The target was profilin from Mesangiospermae.

Target sequence: MSWQAYVDDQLMGSGYLSAAAITGHDGGLRAKSSTFPEEIKAIMDGFTEPGLLYQNGVPLGGTKYLVVEATSASIYGKKGAGGIIIRKTVNTIIIGIYNENVSPGNSAMVVEKLGDYLEENGY

Starting minibinder: HRLSEDELIQVLLERLYEVSKTRSSETIFSEENFLGVFSDDIVEQIEMFMAENHLSIDEMIRVMRNMLPVEKEKRERAAQ

Modelled complex:
């Protein structure tokens, strides 16, 4: 399955995300939904220096998401009724954005399941 | 006067920083005690902020617990 098929079919096709992307650890874009904002550098810096994300939030697409949980593998942010889920695997970073029309638990499950799948397959 | 989200967070961090000088993190960041360190006016604004952002009290506490060490480092660096 191509990177674009993961984004289109697994992430966006779930109905639980409003935008999605998959990058490498260097921030290199592998695929994104048409709805996904272009700037991702600040997110990549946050995995290197998590304090920046705690202090400043996760900036993406003109929105600043408040970090409500962060682990070595995942970052969860909220703003209004929407949010962001970021999952790091061995070789990838999966980014999902949701809005007020979905349950955050379902959005997180979709992103984490793809992350687990990619990790199991060596990505 | 109602604070912006950024102003509210800064007010909370300032208060938590001061309280942290005499109380443990476990005492401050419990569901039973967290709101009690703030004035009634600030508690009302916290509750509005939580409602606007769909945050549980548990999530709100986690947010502030994660920010406080960064704020402490920032203040210690500035004092050098």
């Amino acid at each position: 399955m191509s990177w674009q098929a993961y984004v289109d079919d697994q992430l966006m096709g779930s109905g639980y995300l409003s935008a999605a992307a998959i990058t490498g650890h260097d921030g290199g874009l592998r695929a994104k939904s048409s709805t996904f904002p272009e700037e991702i550098k600040a997110i990549m810096d946050g995995f290197t220096e998590p304090g920046l994300l705690y202090q400043n939030g996760v900036p993406l697409g003109g929105t600043k998401y408040l970090v409500v949980e962060a682990t070595s593998a995942s970052i969860y942010g909220k703003k209004g009724a929407g949010g962001i889920i970021i999952r790091k695997t061995v070789n990838t970073i999966i980014i999902g954005i949701y809005n007020e029309n979905v349950s955050p638990g379902n959005s997180a499950m979709v992103v984490e399941k793809l992350g687990d799948y990619l990790e199991e397959n060596g990505y | 006067h109602r604070l912006s989200e950024d102003e509210l967070i800064q007010v909370l961090l300032e208060r938590l920083y001061e309280v942290s000088k005499t109380r443990s993190s476990e005492t401050i960041f419990s569901e039973e005690n967290f709101l009690g360190v703030f004035s009634d006016d600030i508690v009302e604004q916290i509750e509005m902020f939580m409602a606007e952002n769909h945050l549980s009290i548990d999530e709100m506490i986690r947010v502030m617990r994660n920010m406080l060490p960064v704020e402490k480092e920032k203040r210690e660096r500035a004092a050098q």

Every structure and every effect on binding described here was predicted by computation, and none was measured.

## Candidate 1: Leu55Arg, Arg62Gln and Val63Ile

Together, Leu55Arg, Arg62Gln and Val63Ile came out far behind the starting design in the prediction. In that parent, the binder's loop residue Leu55 lay against target Lys78. On binder helix 5, Arg62 hydrogen-bonded to the backbone of target Val68, and Val63 touched target Leu66 and Val68. The candidate could not be placed reliably, so no single substitution could be blamed.

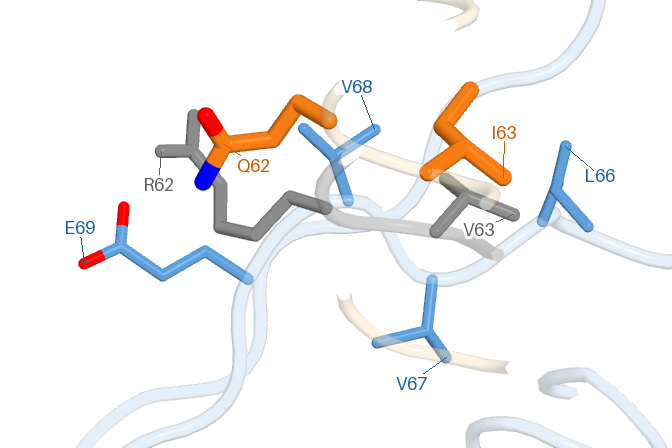
Val63Ile and Arg62Gln near target Leu66, Val67, Val68 and Glu69, with old side chains gray, new ones orange and target residues blue. Throughout, dashed lines are the polar contacts of just the one model drawn; the discussion ignores those that don't recur across predictions.

## Candidate 2: Glu59Ser

Glu59Ser, in helix 5, left computed binding about level. The glutamate had rested against target Val68 and formed a salt bridge with target Lys78. The binder now docked differently, with serine hydrogen-bonding to target Arg87 and Asp116, so the tie did not show that the bridge was dispensable in the original pose. The parent was kept.

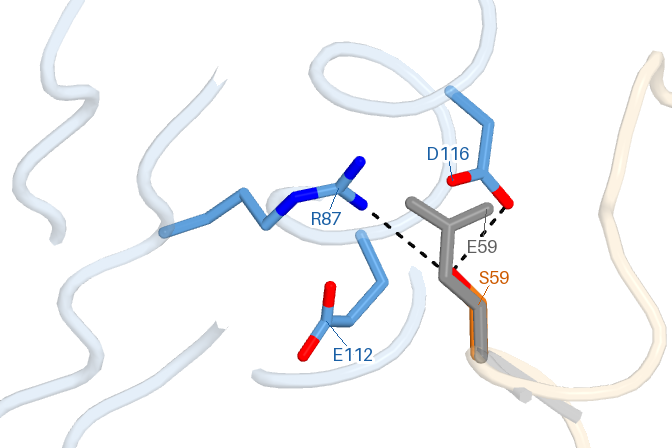
Glu59Ser with target Arg87, Glu112 and Asp116, the old binder laid onto the new pose.

## Candidate 3: Met67Arg

With Met67Arg in helix 5, computed binding went up. Methionine had simply leaned on target Tyr54. Arginine kept that contact and added hydrogen bonds to the backbone of target Tyr54 and Val67, probably because its long chain ends in a group that can donate to carbonyl oxygens.

Nearby, binder Arg62 exchanged its hydrogen bond to target Val68 for side-chain contact there and a salt bridge with target Glu69, while binder Asn66 bonded to the Val68 backbone. This candidate became the parent.

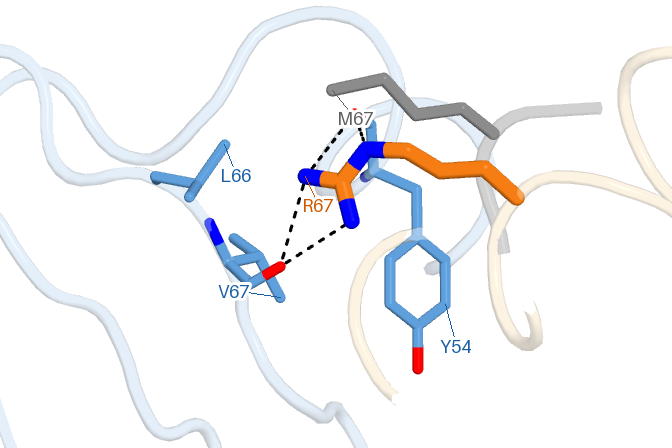
Met67Arg beside target Tyr54, Leu66 and Val67.

## Candidate 4: Glu76Arg

Glu76Arg was predicted to be harmless but brought no gain. Neither side chain, late in helix 5, engaged the target consistently, which probably explained why reversing the charge mattered so little. The parent stayed.

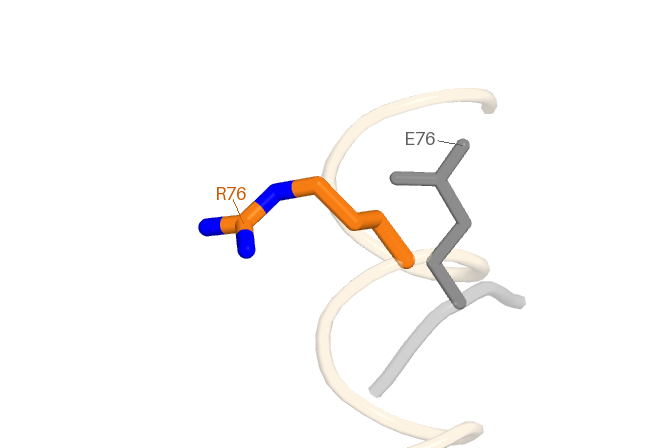
Glu76Arg, with no target residue close enough to be drawn.

## Candidate 5: Asn66Tyr

Asn66Tyr, in helix 5, was expected to enhance affinity. Asparagine had touched target Tyr54 and bonded to the backbone of target Val68. Tyrosine spread across target Tyr54, Val67, Glu69 and Ala70 and hydrogen-bonded to the Ala70 backbone. A broad ring with a polar tip seemed well suited to a patch offering both nonpolar surface and exposed backbone.

Binder Asn53 also gained contact with target Leu66, and binder Glu59 settled against target Lys78. Binder Arg62 regained its bond to target Val68 but lost the bridge to Glu69, while binder Arg67 gave up its packing against target Tyr54 and its bond to Val67. Tyr66 was carried forward.

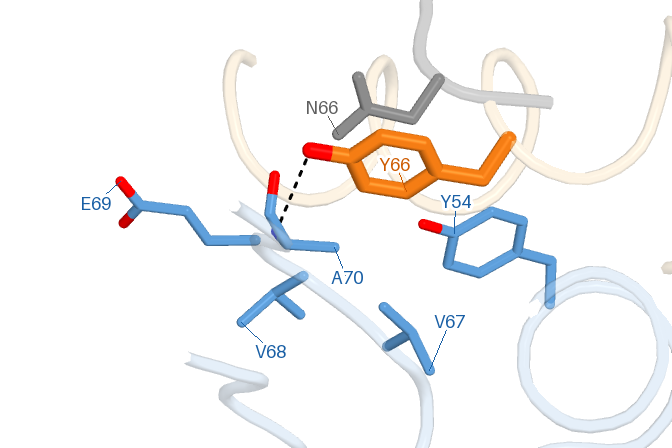
Asn66Tyr among target Tyr54, Val67, Val68, Glu69 and Ala70.

## Candidate 6: Glu5Thr

Glu5Thr, in helix 1, came out behind in the prediction and was dropped. Glutamate had formed a salt bridge with target Lys79, whereas the shorter, uncharged threonine found no lasting partner. Loss of the charge pair was the likely cost.

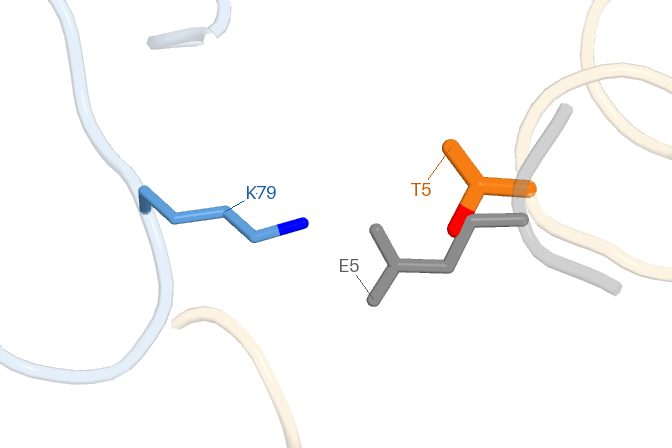
Glu5Thr near target Lys79.

## Candidate 7: Tyr66Ile

Computed binding fell sharply with Tyr66Ile. Isoleucine still met target Tyr54, Val67 and Glu69, but neither touched nor hydrogen-bonded to Ala70. Binder Asn53 also left target Leu66, and a salt bridge between binder Asp6 and target Lys64 did not compensate. Nonpolar bulk alone was apparently insufficient without the reach and hydrogen bonding of tyrosine, which was retained.

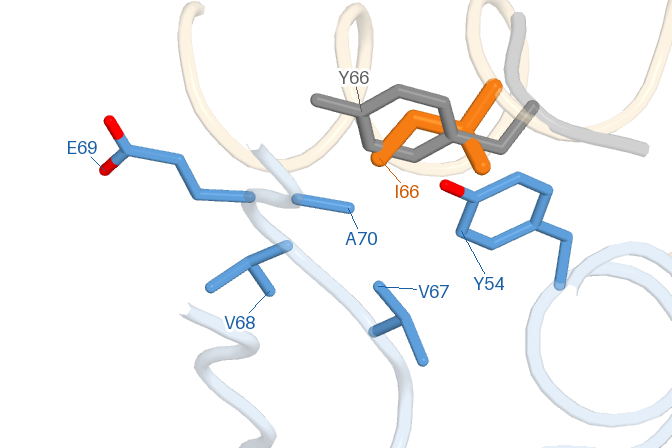
Tyr66Ile among target Tyr54, Val67, Val68, Glu69 and Ala70.

## Candidate 8: Asp41Glu

Asp41Glu made no appreciable difference to the prediction. The substitution lengthened an acidic side chain in helix 4 that had no regular partner on the target before or after. It was not adopted.

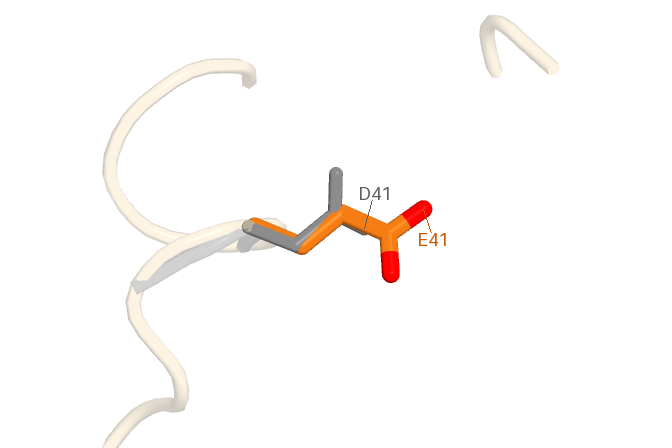
Asp41Glu, with no target residue within drawing range.

## Candidate 9: Glu5Ile, Glu59Ile and Arg62Lys

The combination of Glu5Ile, Glu59Ile and Arg62Lys was predicted to be very harmful and was discarded. It removed the acids that had paired with target Lys79 and Lys78, and shortened the side chain that had held target Val68 through packing and a backbone hydrogen bond. No dependable complex emerged. Losing both charge pairs was a plausible cause, but the substitutions' effects could not be separated.

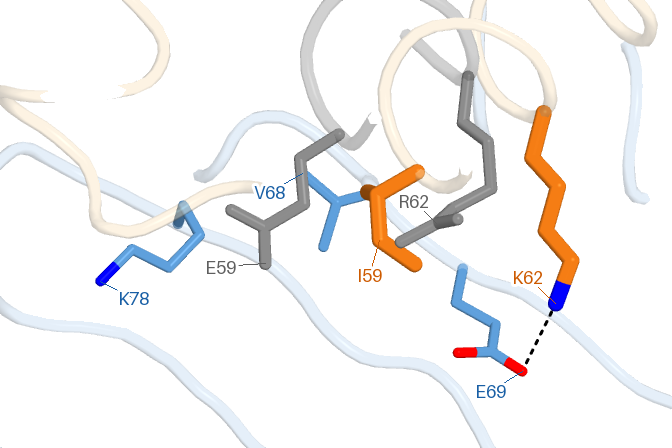
Arg62Lys and Glu59Ile near target Val68, Glu69 and Lys78.

## Candidate 10: Ile9Ser, Glu14Asp and Ser25Asp

Ile9Ser, Glu14Asp and Ser25Asp together came out ahead in the prediction. Ile9, in helix 1, had only grazed target Leu66, and serine made no persistent contact. Position 14 in the same helix and position 25 in helix 2 engaged the target neither before nor after, and binder Val63 lost its contact with target Leu66. The contacts did not explain the gain, and no one substitution could be credited. All three passed into the new parent.

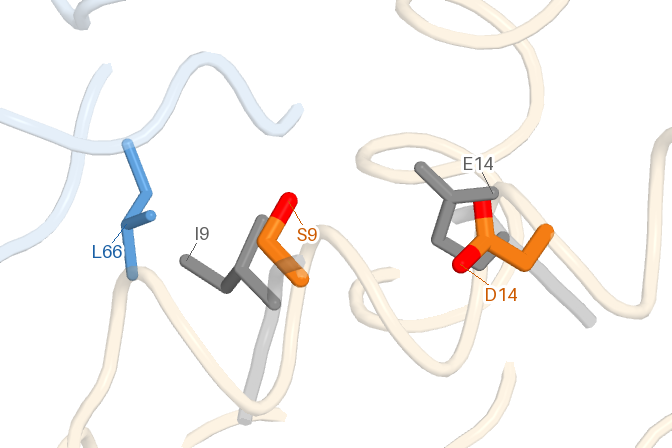
Ile9Ser and Glu14Asp, shown with target Leu66.

## Candidate 11: Leu13Ile, Glu52Asp and Glu59Ala

Leu13Ile, Glu52Asp and Glu59Ala were jointly expected to reduce affinity greatly, and were rejected. Leu13 in helix 1 had made no sustained contact, and Glu52 in helix 4 had just brushed target Gly80. Glu59 had lain against target Val68 and Lys78 and paired with the lysine's charge, making its truncation the obvious suspect. However, the binding pose was uncertain, and serine at that position had earlier tied in another pose.

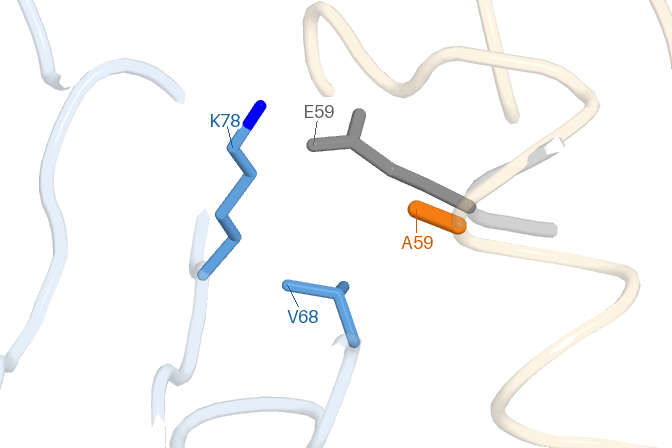
Glu59Ala with target Val68 and Lys78, the variant laid onto the earlier design's pose.

## Candidate 12: Asn53Thr

Asn53Thr, in helix 4, fell far behind the parent in the prediction. Asparagine had touched target Leu66 and hydrogen-bonded to the backbone of target Gly80; threonine merely skimmed Gly80. Binder His54 shifted from target Ala81 to Gly80, binder Val63 left target Val68, and the bridge from binder Glu5 to target Lys79 disappeared. The asparagine amide probably anchored this region at a distance threonine could not span, and it was kept.

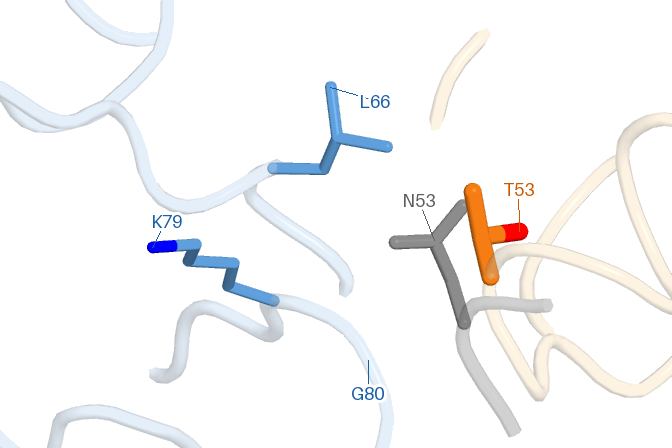
Asn53Thr beside target Leu66, Lys79 and Gly80.

## Candidate 13: Glu71Gln

Computed binding was essentially unchanged by Glu71Gln. The glutamate in helix 5 had made only glancing contact with target Gln55, and glutamine made none consistently. Charge seemed unimportant at this edge of the interface, and the parent stood.

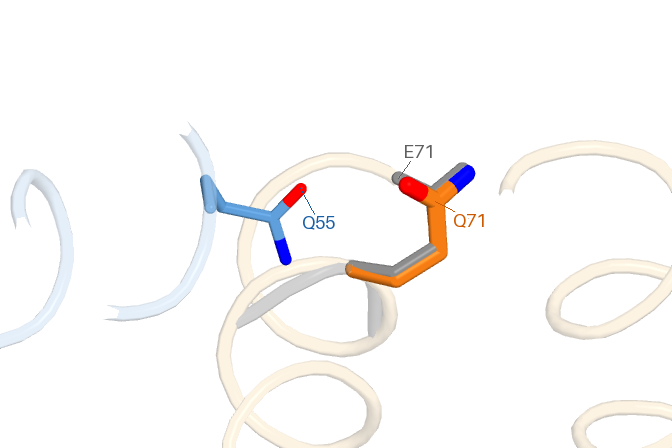
Glu71Gln near target Gln55.

## Candidate 14: Glu52Tyr, Glu59Met and Val63Ile

With Glu52Tyr, Glu59Met and Val63Ile, computed binding went down steeply. Tyr52 lay more fully against target Gly80, Met59 kept the packing against target Val68 and Lys78 without the salt bridge, and Ile63 extended from target Val68 to Tyr54 and Leu66.

Although neighbouring residues also gained packing, binder Glu5 lost its bridge to target Lys79, binder His54 its backbone hydrogen bond to target Lys78, and binder Asn53 its contact with target Leu66. Added nonpolar contact apparently could not replace the polar anchors. None of the substitutions was kept.

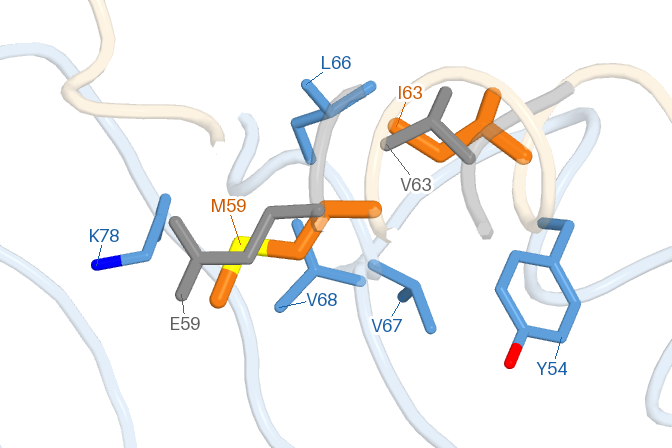
Val63Ile and Glu59Met among target Tyr54, Leu66, Val67, Val68 and Lys78.

## Candidate 15: Val63Ile

On its own, Val63Ile was predicted to be harmful. Valine had sat against target Val68, whereas isoleucine met target Tyr54 and Leu66 instead. Binder Leu55, Arg62 and Tyr66 picked up contacts, but packing was lost between binder Asn53, Glu59 and Arg62 and target Leu66, Lys78 and Val68, respectively. The extra carbon probably disturbed a close fit, consistent with the poor predictions for both combinations containing it. Valine remained.

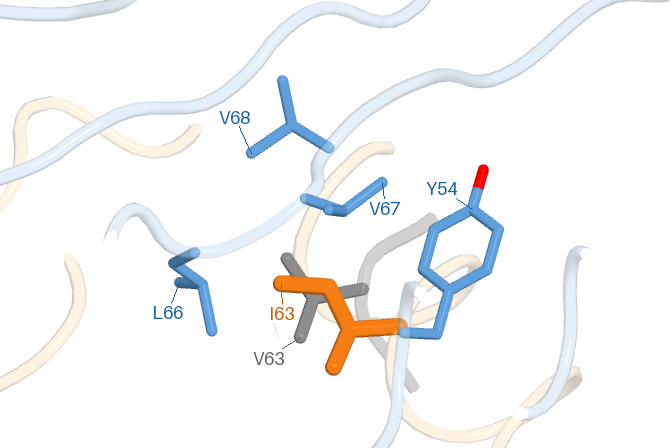
Val63Ile among target Tyr54, Leu66, Val67 and Val68.

## Candidate 16: Leu55Tyr

A large loss of affinity was expected from Leu55Tyr. The loop leucine had touched only target Lys78; tyrosine also reached target Leu66 and Lys79 and bonded to the Lys78 backbone. Yet binder Asn53 lost its hold on target Leu66 and Gly80, and binder Glu5 switched from target Lys79 to Lys64. The ring seemed to win its contacts by displacing more valuable ones, so leucine was retained.

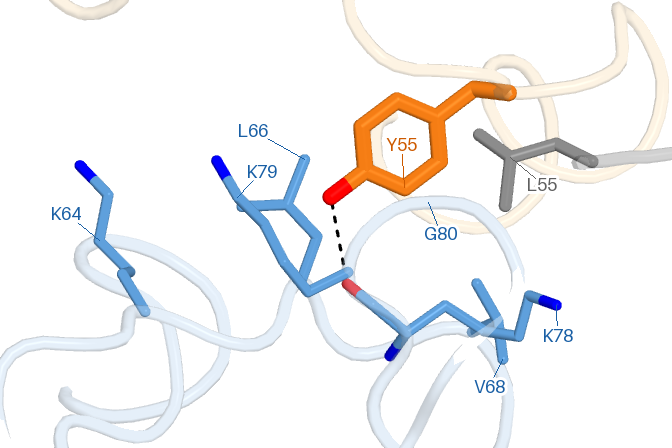
Leu55Tyr among target Lys64, Leu66, Val68, Lys78, Lys79 and Gly80.

## Candidate 17: Gln10Arg, Arg67Gln and Glu76Arg

Gln10Arg, Arg67Gln and Glu76Arg together came out behind in the prediction. Positions 10 and 76 had no stable target partners in either form. Gln67 preserved the hydrogen bond to the backbone of target Tyr54 but lacked the contact that arginine by then made with target Gln55. Target Leu66 lost binder Asn53 and gained binder Val63. Shortening residue 67 was the likeliest cause, though it was not tested alone, and the parent was kept.

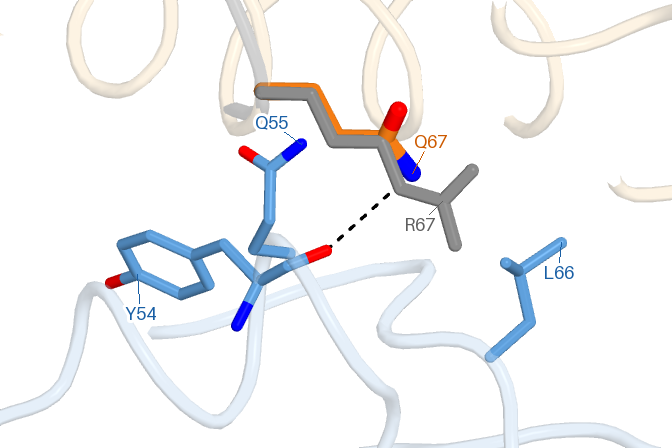
Arg67Gln near target Tyr54, Gln55 and Leu66.

## The final design and what the predictions favored

The best design was candidate 10, carrying Ile9Ser, Glu14Asp, Ser25Asp, Asn66Tyr and Met67Arg. It came out far ahead of the start in the prediction, with a confidently modelled interface.

Final sequence: HRLSEDELSQVLLDRLYEVSKTRSDETIFSEENFLGVFSDDIVEQIEMFMAENHLSIDEMIRVMRYRLPVEKEKRERAAQ

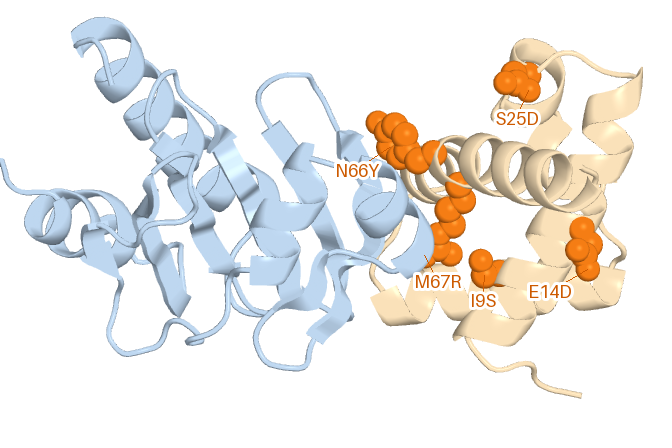
The whole final complex, with the target pale blue, the binder pale orange and side chains that differ from the start as orange spheres.

The predictions favored a binder whose helix 5 combined packing with hydrogen bonds to the target's backbone. Binder position 66 was best served by tyrosine, covering target Tyr54, Val67, Glu69 and Ala70, and position 67 by a long donor, arginine, reaching target Tyr54 and Gln55. Binder Arg62 and the compact Val63 held target Val68, while binder Val70 lay against target Gly51 and Gln55.

Around target Lys78 to Ala81, the predictions favored an acid at binder position 5 for Lys79, an asparagine at 53 for the Gly80 backbone, and a moderately sized leucine at 55 against Lys78. Binder Glu59 paired with Lys78, though the evidence that it was required was less clear. Binder His54 and Phe49, never varied, contacted target Lys78 and Ala81, and Leu66, respectively.

The changes to avoid were extra bulk at binder positions 55 and 63, removal of the charge at 5, and loss of the side chains that reached the target's backbone from 53 and 66. The peripheral substitutions at 41, 71 and 76 mattered little on their own, and new contacts brought no predicted benefit when they dislodged Asn53.